A helical leucine, touched by all three binding loops of the starting nanobody, marked the site on this target, an acylphosphatase from Rhizobiaceae. Around it lay methionines, charged helical residues, a loop and a strand.

Target sequence: MDMVADFTFKGSLVCESFLGFARHRAARLDLQLDIARCDDASARMSVTGAEALVDMFEMACSLGPYDCLITDIERTDRSS

Starting nanobody: QVQLQESGGGLVQPGGSLRLSCAASGFTLEDAHLYWVRQAPEKGLEWVSTISPDGNIKYYKDSVKGRFTVSRDNAKNTLYLQMNSLKPEDAAQYYCARWDPDEDDFDSPEYRGQGTQVTVSS

Predicted structure:
Amino acid sequence: MDMVADFTFKGSLVCESFLGFARHRAARLDLQLDIARCDDASARMSVTGAEALVDMFEMACSLGPYDCLITDIERTDRSS
Amino acid sequence: QVQLQESGGGLVQPGGSLRLSCAASGFTLEDAHLYWVRQAPEKGLEWVSTISPDGNIKYYKDSVKGRFTVSRDNAKNTLYLQMNSLKPEDAAQYYCARWDPDEDDFDSPEYRGQGTQVTVSS
């Protein structure tokens, strides 16, 4: 039922802003979020939950906060 | 009053094409992230595509990559979705929506139009 997706969000990031945004979206979607790393060019994290909600998380993060520009998203799905 | 009006839906055969339009009034699109979502009967909302305010960054759900193209014409205050190689699983009510990062709910009705129906049948 639940899945795990590994994400790399690439672009121009302000990490405190992007990670705060990602944590907020994950909380609203009832997803487990595990942050691996973030710098000015990319953020890596794992997301666990229902596939439809993981998809919505991906969409929200592709839009991002005002001070971040996401240009590419790499996603790898795993069985949970 | 902010309004989004979707159009361009219809009935097509598998492999066919449709071009959806979303006309905005009551606000200018030039500062807005925009996206397309769809909903099939007895299913939740499914994200389809997003596009940045200047139109240079486009993103698609994997199942539609290579078949769908999102675009915007800020001078006409209009968002488009070109759908090629349509499949039965693409049949749904399609909505355009505006994203506001300060809002907690990106699928709120005040940021979404009434939708346009796409039907794919043999």

The structures and binding effects described here were computed rather than measured, and are best read as plausible estimates. Residues are numbered sequentially along each chain, not by an antibody scheme. Each variant was made from the best design so far, called the parent.

## Variant 1

Together, Tyr59Gln, Asp100Tyr and Asp102Trp were predicted to weaken binding. In the parent, Tyr59 of CDR2 hydrogen-bonded to target Glu58 and lay against Ser62 and Ile73, while the CDR3 aspartates made no lasting contact. The variant could not be placed reliably, leaving the cause uncertain.

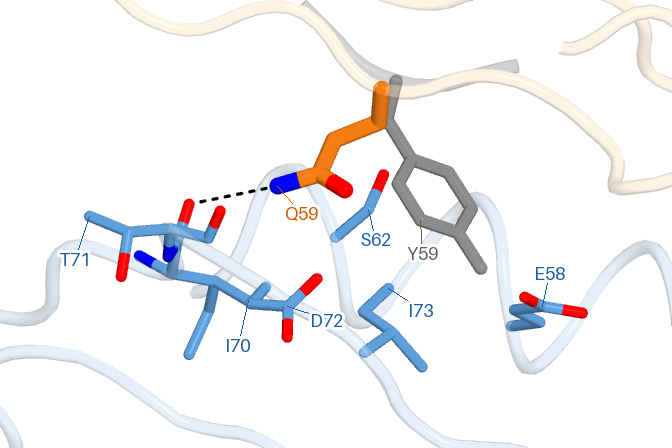
Tyr59Gln near target Glu58, Ser62 and Ile73, with the old side chain gray, the new one orange and target residues blue. Here and below, any dashes link polar atoms that lie close in one sampled model; some don't hold up in repeat predictions, and the text doesn't count them.

## Variant 2

Tyr59Phe alone was predicted to strengthen binding greatly. Removing the hydroxyl cost the hydrogen bond to target Glu58, but the ring now lay along Ile70, Thr71 and Asp72 as well as Ser62 and Ile73. This surface apparently suited a nonpolar ring. In CDR3, Trp99 gained a hydrogen bond to the backbone of target Gly64, and Pro101 a backbone hydrogen bond with target Arg25. This variant became the parent.

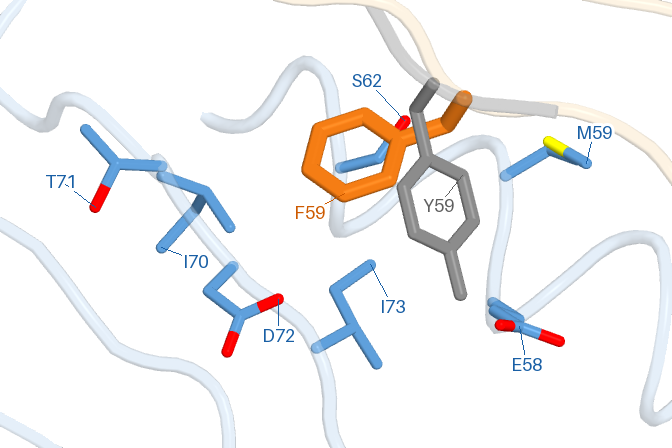
Tyr59Phe beside target Glu58, Ser62 and Ile70 through Ile73.

## Variant 3

Combining Thr50His, Pro101Trp and Glu103Trp sharply weakened predicted binding. His50 in CDR2 kept the hydrogen bond to target Ser62 but lost contact with Met59. The new CDR3 tryptophans both reached the target, yet their positions lost backbone hydrogen bonds to its Arg25, and binder Trp99 lost its bond to target Gly64. Added bulk seemed a poor exchange for these polar contacts.

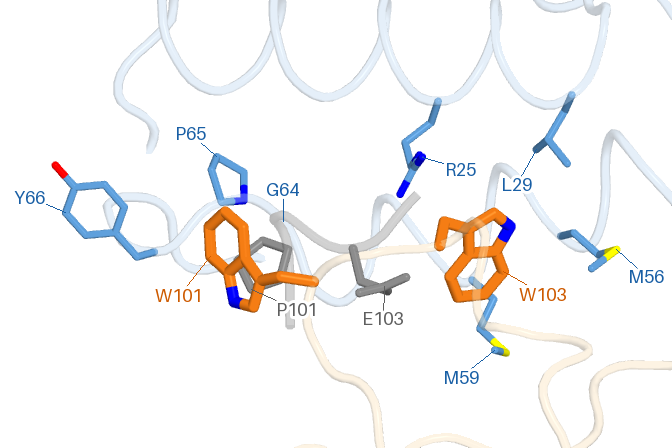
Pro101Trp and Glu103Trp with target Arg25, Met59, Pro65 and Tyr66.

## Variant 4

Phe59Tyr, Asp100Asn and Glu103Asp were predicted to weaken binding substantially. The restored tyrosine no longer covered target Ile70 and Thr71, while a backbone hydrogen bond to target Arg25 moved from binder position 103 to 100. Given variant 2, the hydroxyl probably contributed to the loss.

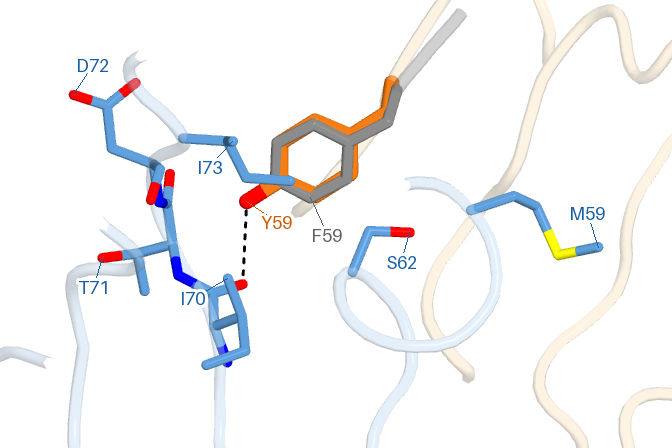
Phe59Tyr against target Ser62 and Ile70 through Ile73.

## Variant 5

With Phe59Val, modelled binding became much weaker. Valine retained target Thr71 and Ile73 but lost Ser62, Ile70 and Asp72, suggesting that it was too short to span the patch. The nanobody shifted, and its Lys61 gained a salt bridge to target Glu58 while approaching the like charge of Arg75.

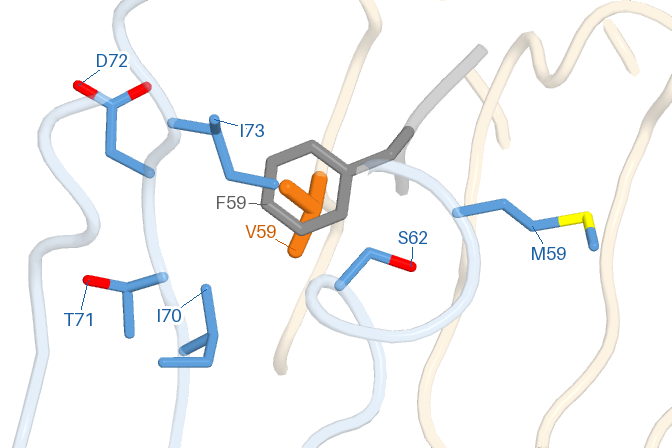
Phe59Val with target Ser62, Thr71 and Ile73.

## Variant 6

Leu34Phe, Trp99Val and Phe106Pro brought a large predicted weakening. In CDR3, Val99 kept target Leu63 but lost Phe21, Ala60 and the Gly64 hydrogen bond, which its side chain could not donate. Pro106 touched target Phe21 instead of Met56, and Phe34 in CDR1 found no stable partner. Binder Pro101 also lost its contacts, suggesting a wider disturbance of the loop.

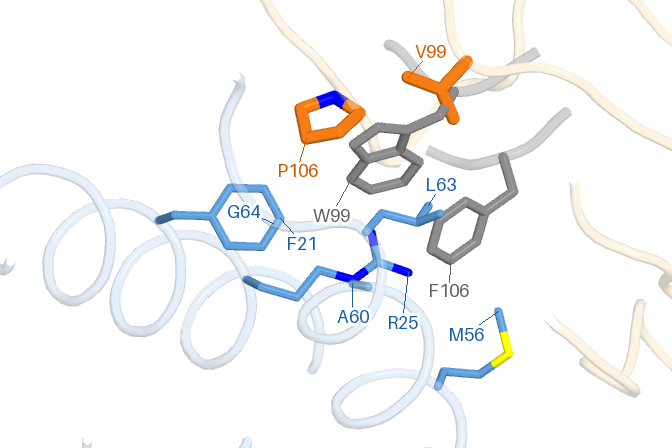
Trp99Val and Phe106Pro among target Phe21, Met56, Leu63 and Gly64.

## Variant 7

The replacements Leu34Val, Asp100Ser and Asp102Tyr were expected to weaken binding. The original residues only grazed the target. Afterwards, Val34 and Ser100 had no persistent contact, and Tyr102 merely brushed target Pro65 and Tyr66. These small differences did not explain the result.

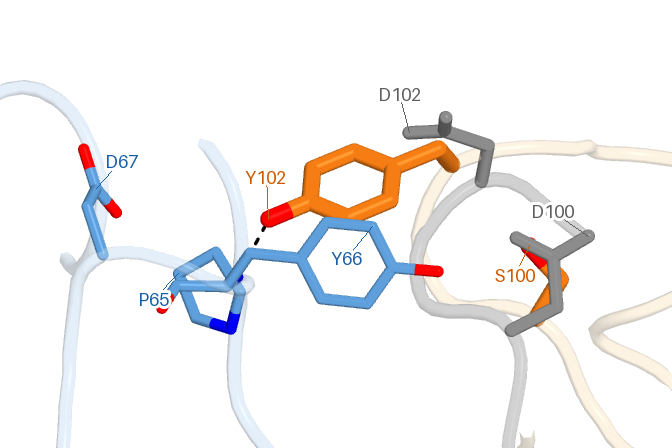
Asp102Tyr and Asp100Ser near target Pro65, Tyr66 and Asp67.

## Variant 8

On its own, Phe59Gln was predicted to weaken binding severely. As in variant 1, no dependable placement emerged. A flexible, polar amide was presumably a poor substitute for the ring that had covered the target strand.

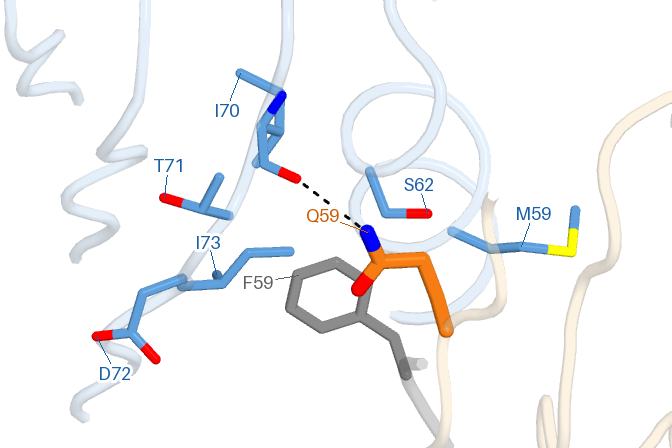
Phe59Gln beside target Ser62 and Ile70 through Ile73.

## Variant 9

Phe59Met weakened predicted binding. Methionine preserved contact with target Ser62 and Ile70 through Asp72, but missed Ile73. Its long, nonpolar chain seemed to imitate the ring in part, which would explain a smaller penalty than with valine or glutamine.

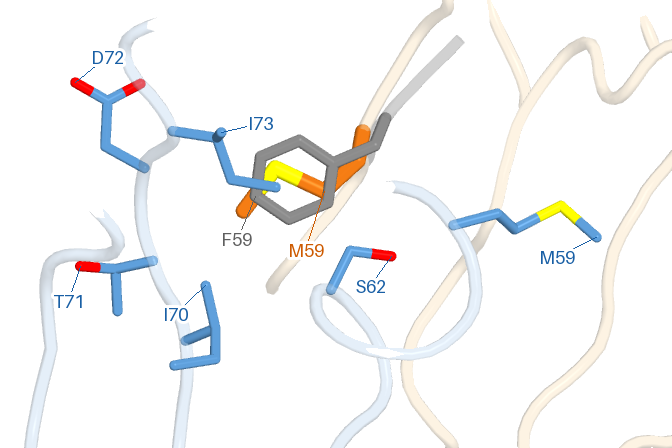
Phe59Met along target Ile70, Thr71, Asp72 and Ile73.

## Variant 10

His33Trp, Trp99Tyr and Asp102Tyr together made computed binding far weaker. Trp33 in CDR1 kept target Leu63 and added Leu69, and Tyr102 settled against target Pro65 and Tyr66. However, Tyr99 scarcely reached target Leu63 and made no hydrogen bond to Gly64. The bulky Trp33 may have crowded it out.

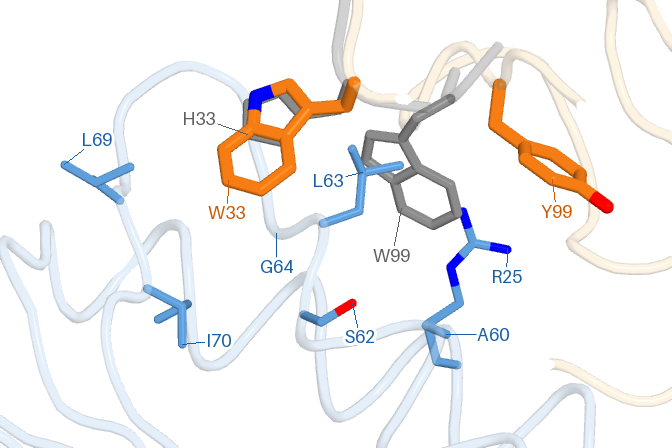
Trp99Tyr and His33Trp around target Leu63, Gly64 and Leu69.

## Variant 11

Tyr35Phe, Thr50Ile and Trp99Met were predicted to weaken binding greatly. Phe35 in CDR1 added contact with target Met59, but Ile50, lacking a hydroxyl, lost the hydrogen bond to target Ser62. Binder Met99 and Pro101 both disengaged. Hydrophobic character alone appeared insufficient where the parent had combined packing with hydrogen bonding.

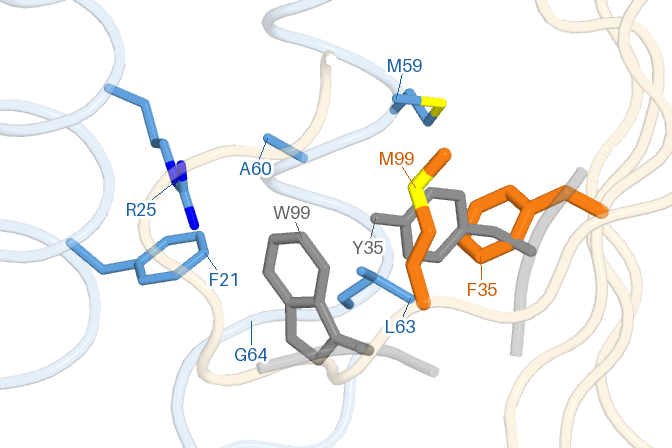
Trp99Met and Tyr35Phe with target Phe21, Met59, Leu63 and Gly64.

## Variant 12

His33Gly, Trp99Tyr and Asp107Phe were predicted to strengthen binding. Gly33 largely withdrew from target Leu63, while Tyr99 rested on Leu63 and Gly64 and hydrogen-bonded to the target backbone at Ala60 and Gly64. Phe107 in CDR3 made no sustained contact. The contrast with variant 10 suggested that tyrosine needed room from binder position 33, although neither variant isolated that effect. All three replacements were carried forward.

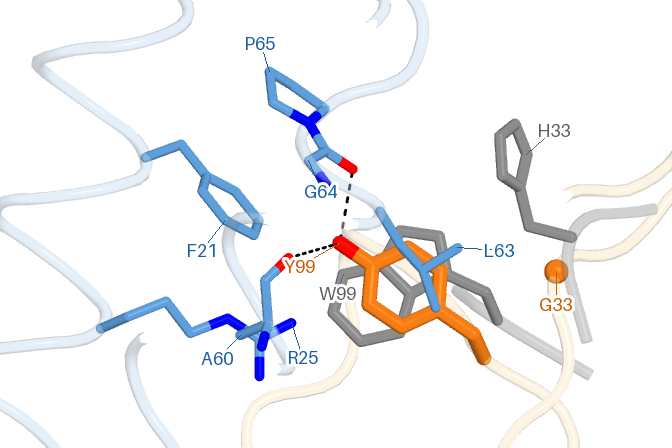
Trp99Tyr and His33Gly near target Ala60, Leu63 and Gly64.

## Variant 13

The single replacement Tyr99Ile caused a steep fall in predicted binding strength. Isoleucine still touched target Leu63 but could not hydrogen-bond to the Ala60 and Gly64 backbone. The position therefore seemed to need the reach and polar group that both tyrosine and tryptophan supplied.

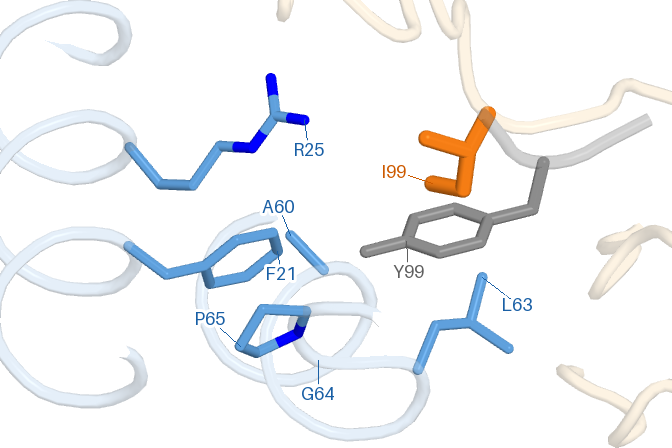
Tyr99Ile facing target Ala60, Leu63 and Gly64.

## Variant 14

With Ser52Asn, Ile57Tyr and Glu110Lys, binding was predicted to strengthen. In CDR2, Tyr57 lay on target Leu69 and Thr71 as isoleucine had, and Asn52 lightly touched target Leu69 as well as Leu63. Lys110 in CDR3, like the glutamate before it, had no steady partner. A broad ring may have covered the surface better, but the contacts offered no clear explanation. This variant became the parent.

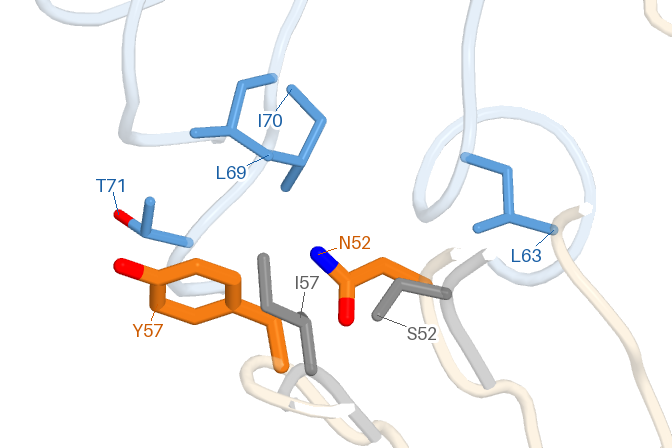
Ile57Tyr and Ser52Asn beside target Leu63, Leu69 and Thr71.

## Variant 15

Thr50Gln, Asn52Asp and Phe106Ser markedly weakened modelled binding. Gln50 preserved the hydrogen bond to target Ser62, and Asp52 remained peripheral. The parent's Phe106 had nestled among target Arg25, Leu29, Met56, Met59 and Ala60, whereas serine held none of them. Vacating this largely hydrophobic patch was the likeliest cause, though it was not tested separately.

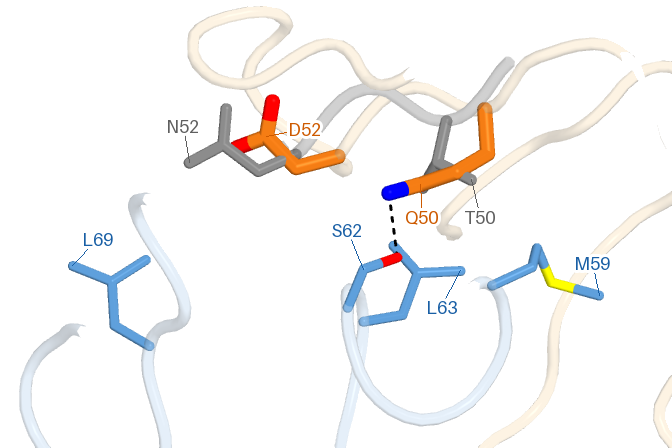
Thr50Gln and Asn52Asp with target Met59, Ser62 and Leu63.

## Variant 16

Tyr99Asn, Asp100Ser and Asp104Tyr were predicted to weaken binding. Asn99 kept target Leu63 but lost the Gly64 hydrogen bond, and Ser100 gave up only faint contacts. Tyr104 still leaned on target Arg28, but lacked the aspartate's salt bridge to it and hydrogen bond to His24. Both lost reach and lost charge may have mattered.

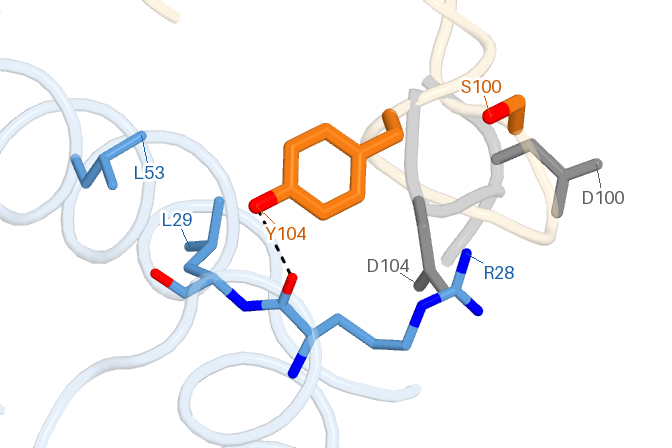
Asp104Tyr and Asp100Ser near target Arg28, Leu29 and Leu53, with the old binder superimposed on the new pose.

## The resulting design

Variant 14 was the best overall, carrying His33Gly, Ser52Asn, Ile57Tyr, Tyr59Phe, Trp99Tyr, Asp107Phe and Glu110Lys. It was predicted to bind much more strongly than the starting nanobody, with moderate confidence in the modelled interface.

Final sequence: QVQLQESGGGLVQPGGSLRLSCAASGFTLEDAGLYWVRQAPEKGLEWVSTINPDGNYKFYKDSVKGRFTVSRDNAKNTLYLQMNSLKPEDAAQYYCARYDPDEDDFFSPKYRGQGTQVTVSS

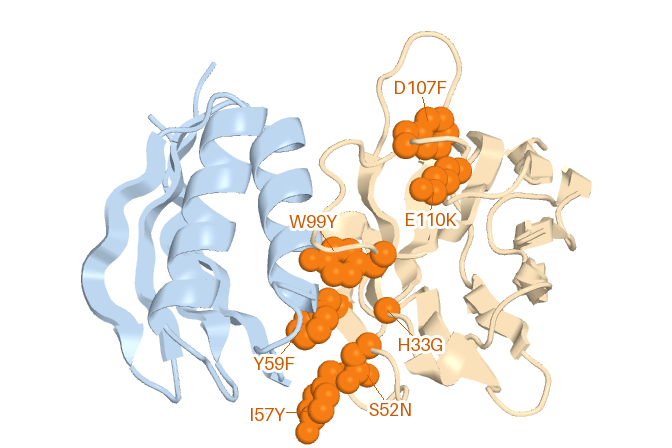
The final complex, with the target pale blue, the binder pale orange and side chains that differ from the start as orange spheres.

The predictions most clearly favored two aromatic residues in the binder. At position 59, phenylalanine covered target Ser62 and Ile70 through Ile73, outperforming tyrosine, methionine, valine and glutamine. At position 99, they favored a ring able to rest on target Leu63 and hydrogen-bond to the Gly64 backbone, with tyrosine faring well alongside a small residue at binder position 33.

Less directly, they supported keeping binder Phe106 in the hydrophobic patch around target Met56, binder Thr50 bonded to target Ser62, and an acidic residue at binder position 104 facing target Arg28. Framework Trp47 and Lys61 supplied packing and a salt bridge around target Asp55, but were never varied. The predictions disfavored nonaromatic side chains at binder positions 59 and 99, and added bulk that came at the expense of CDR3 hydrogen bonds. Every variant replacing binder Asp100 or Asp102 also fared worse, though always in company with other replacements.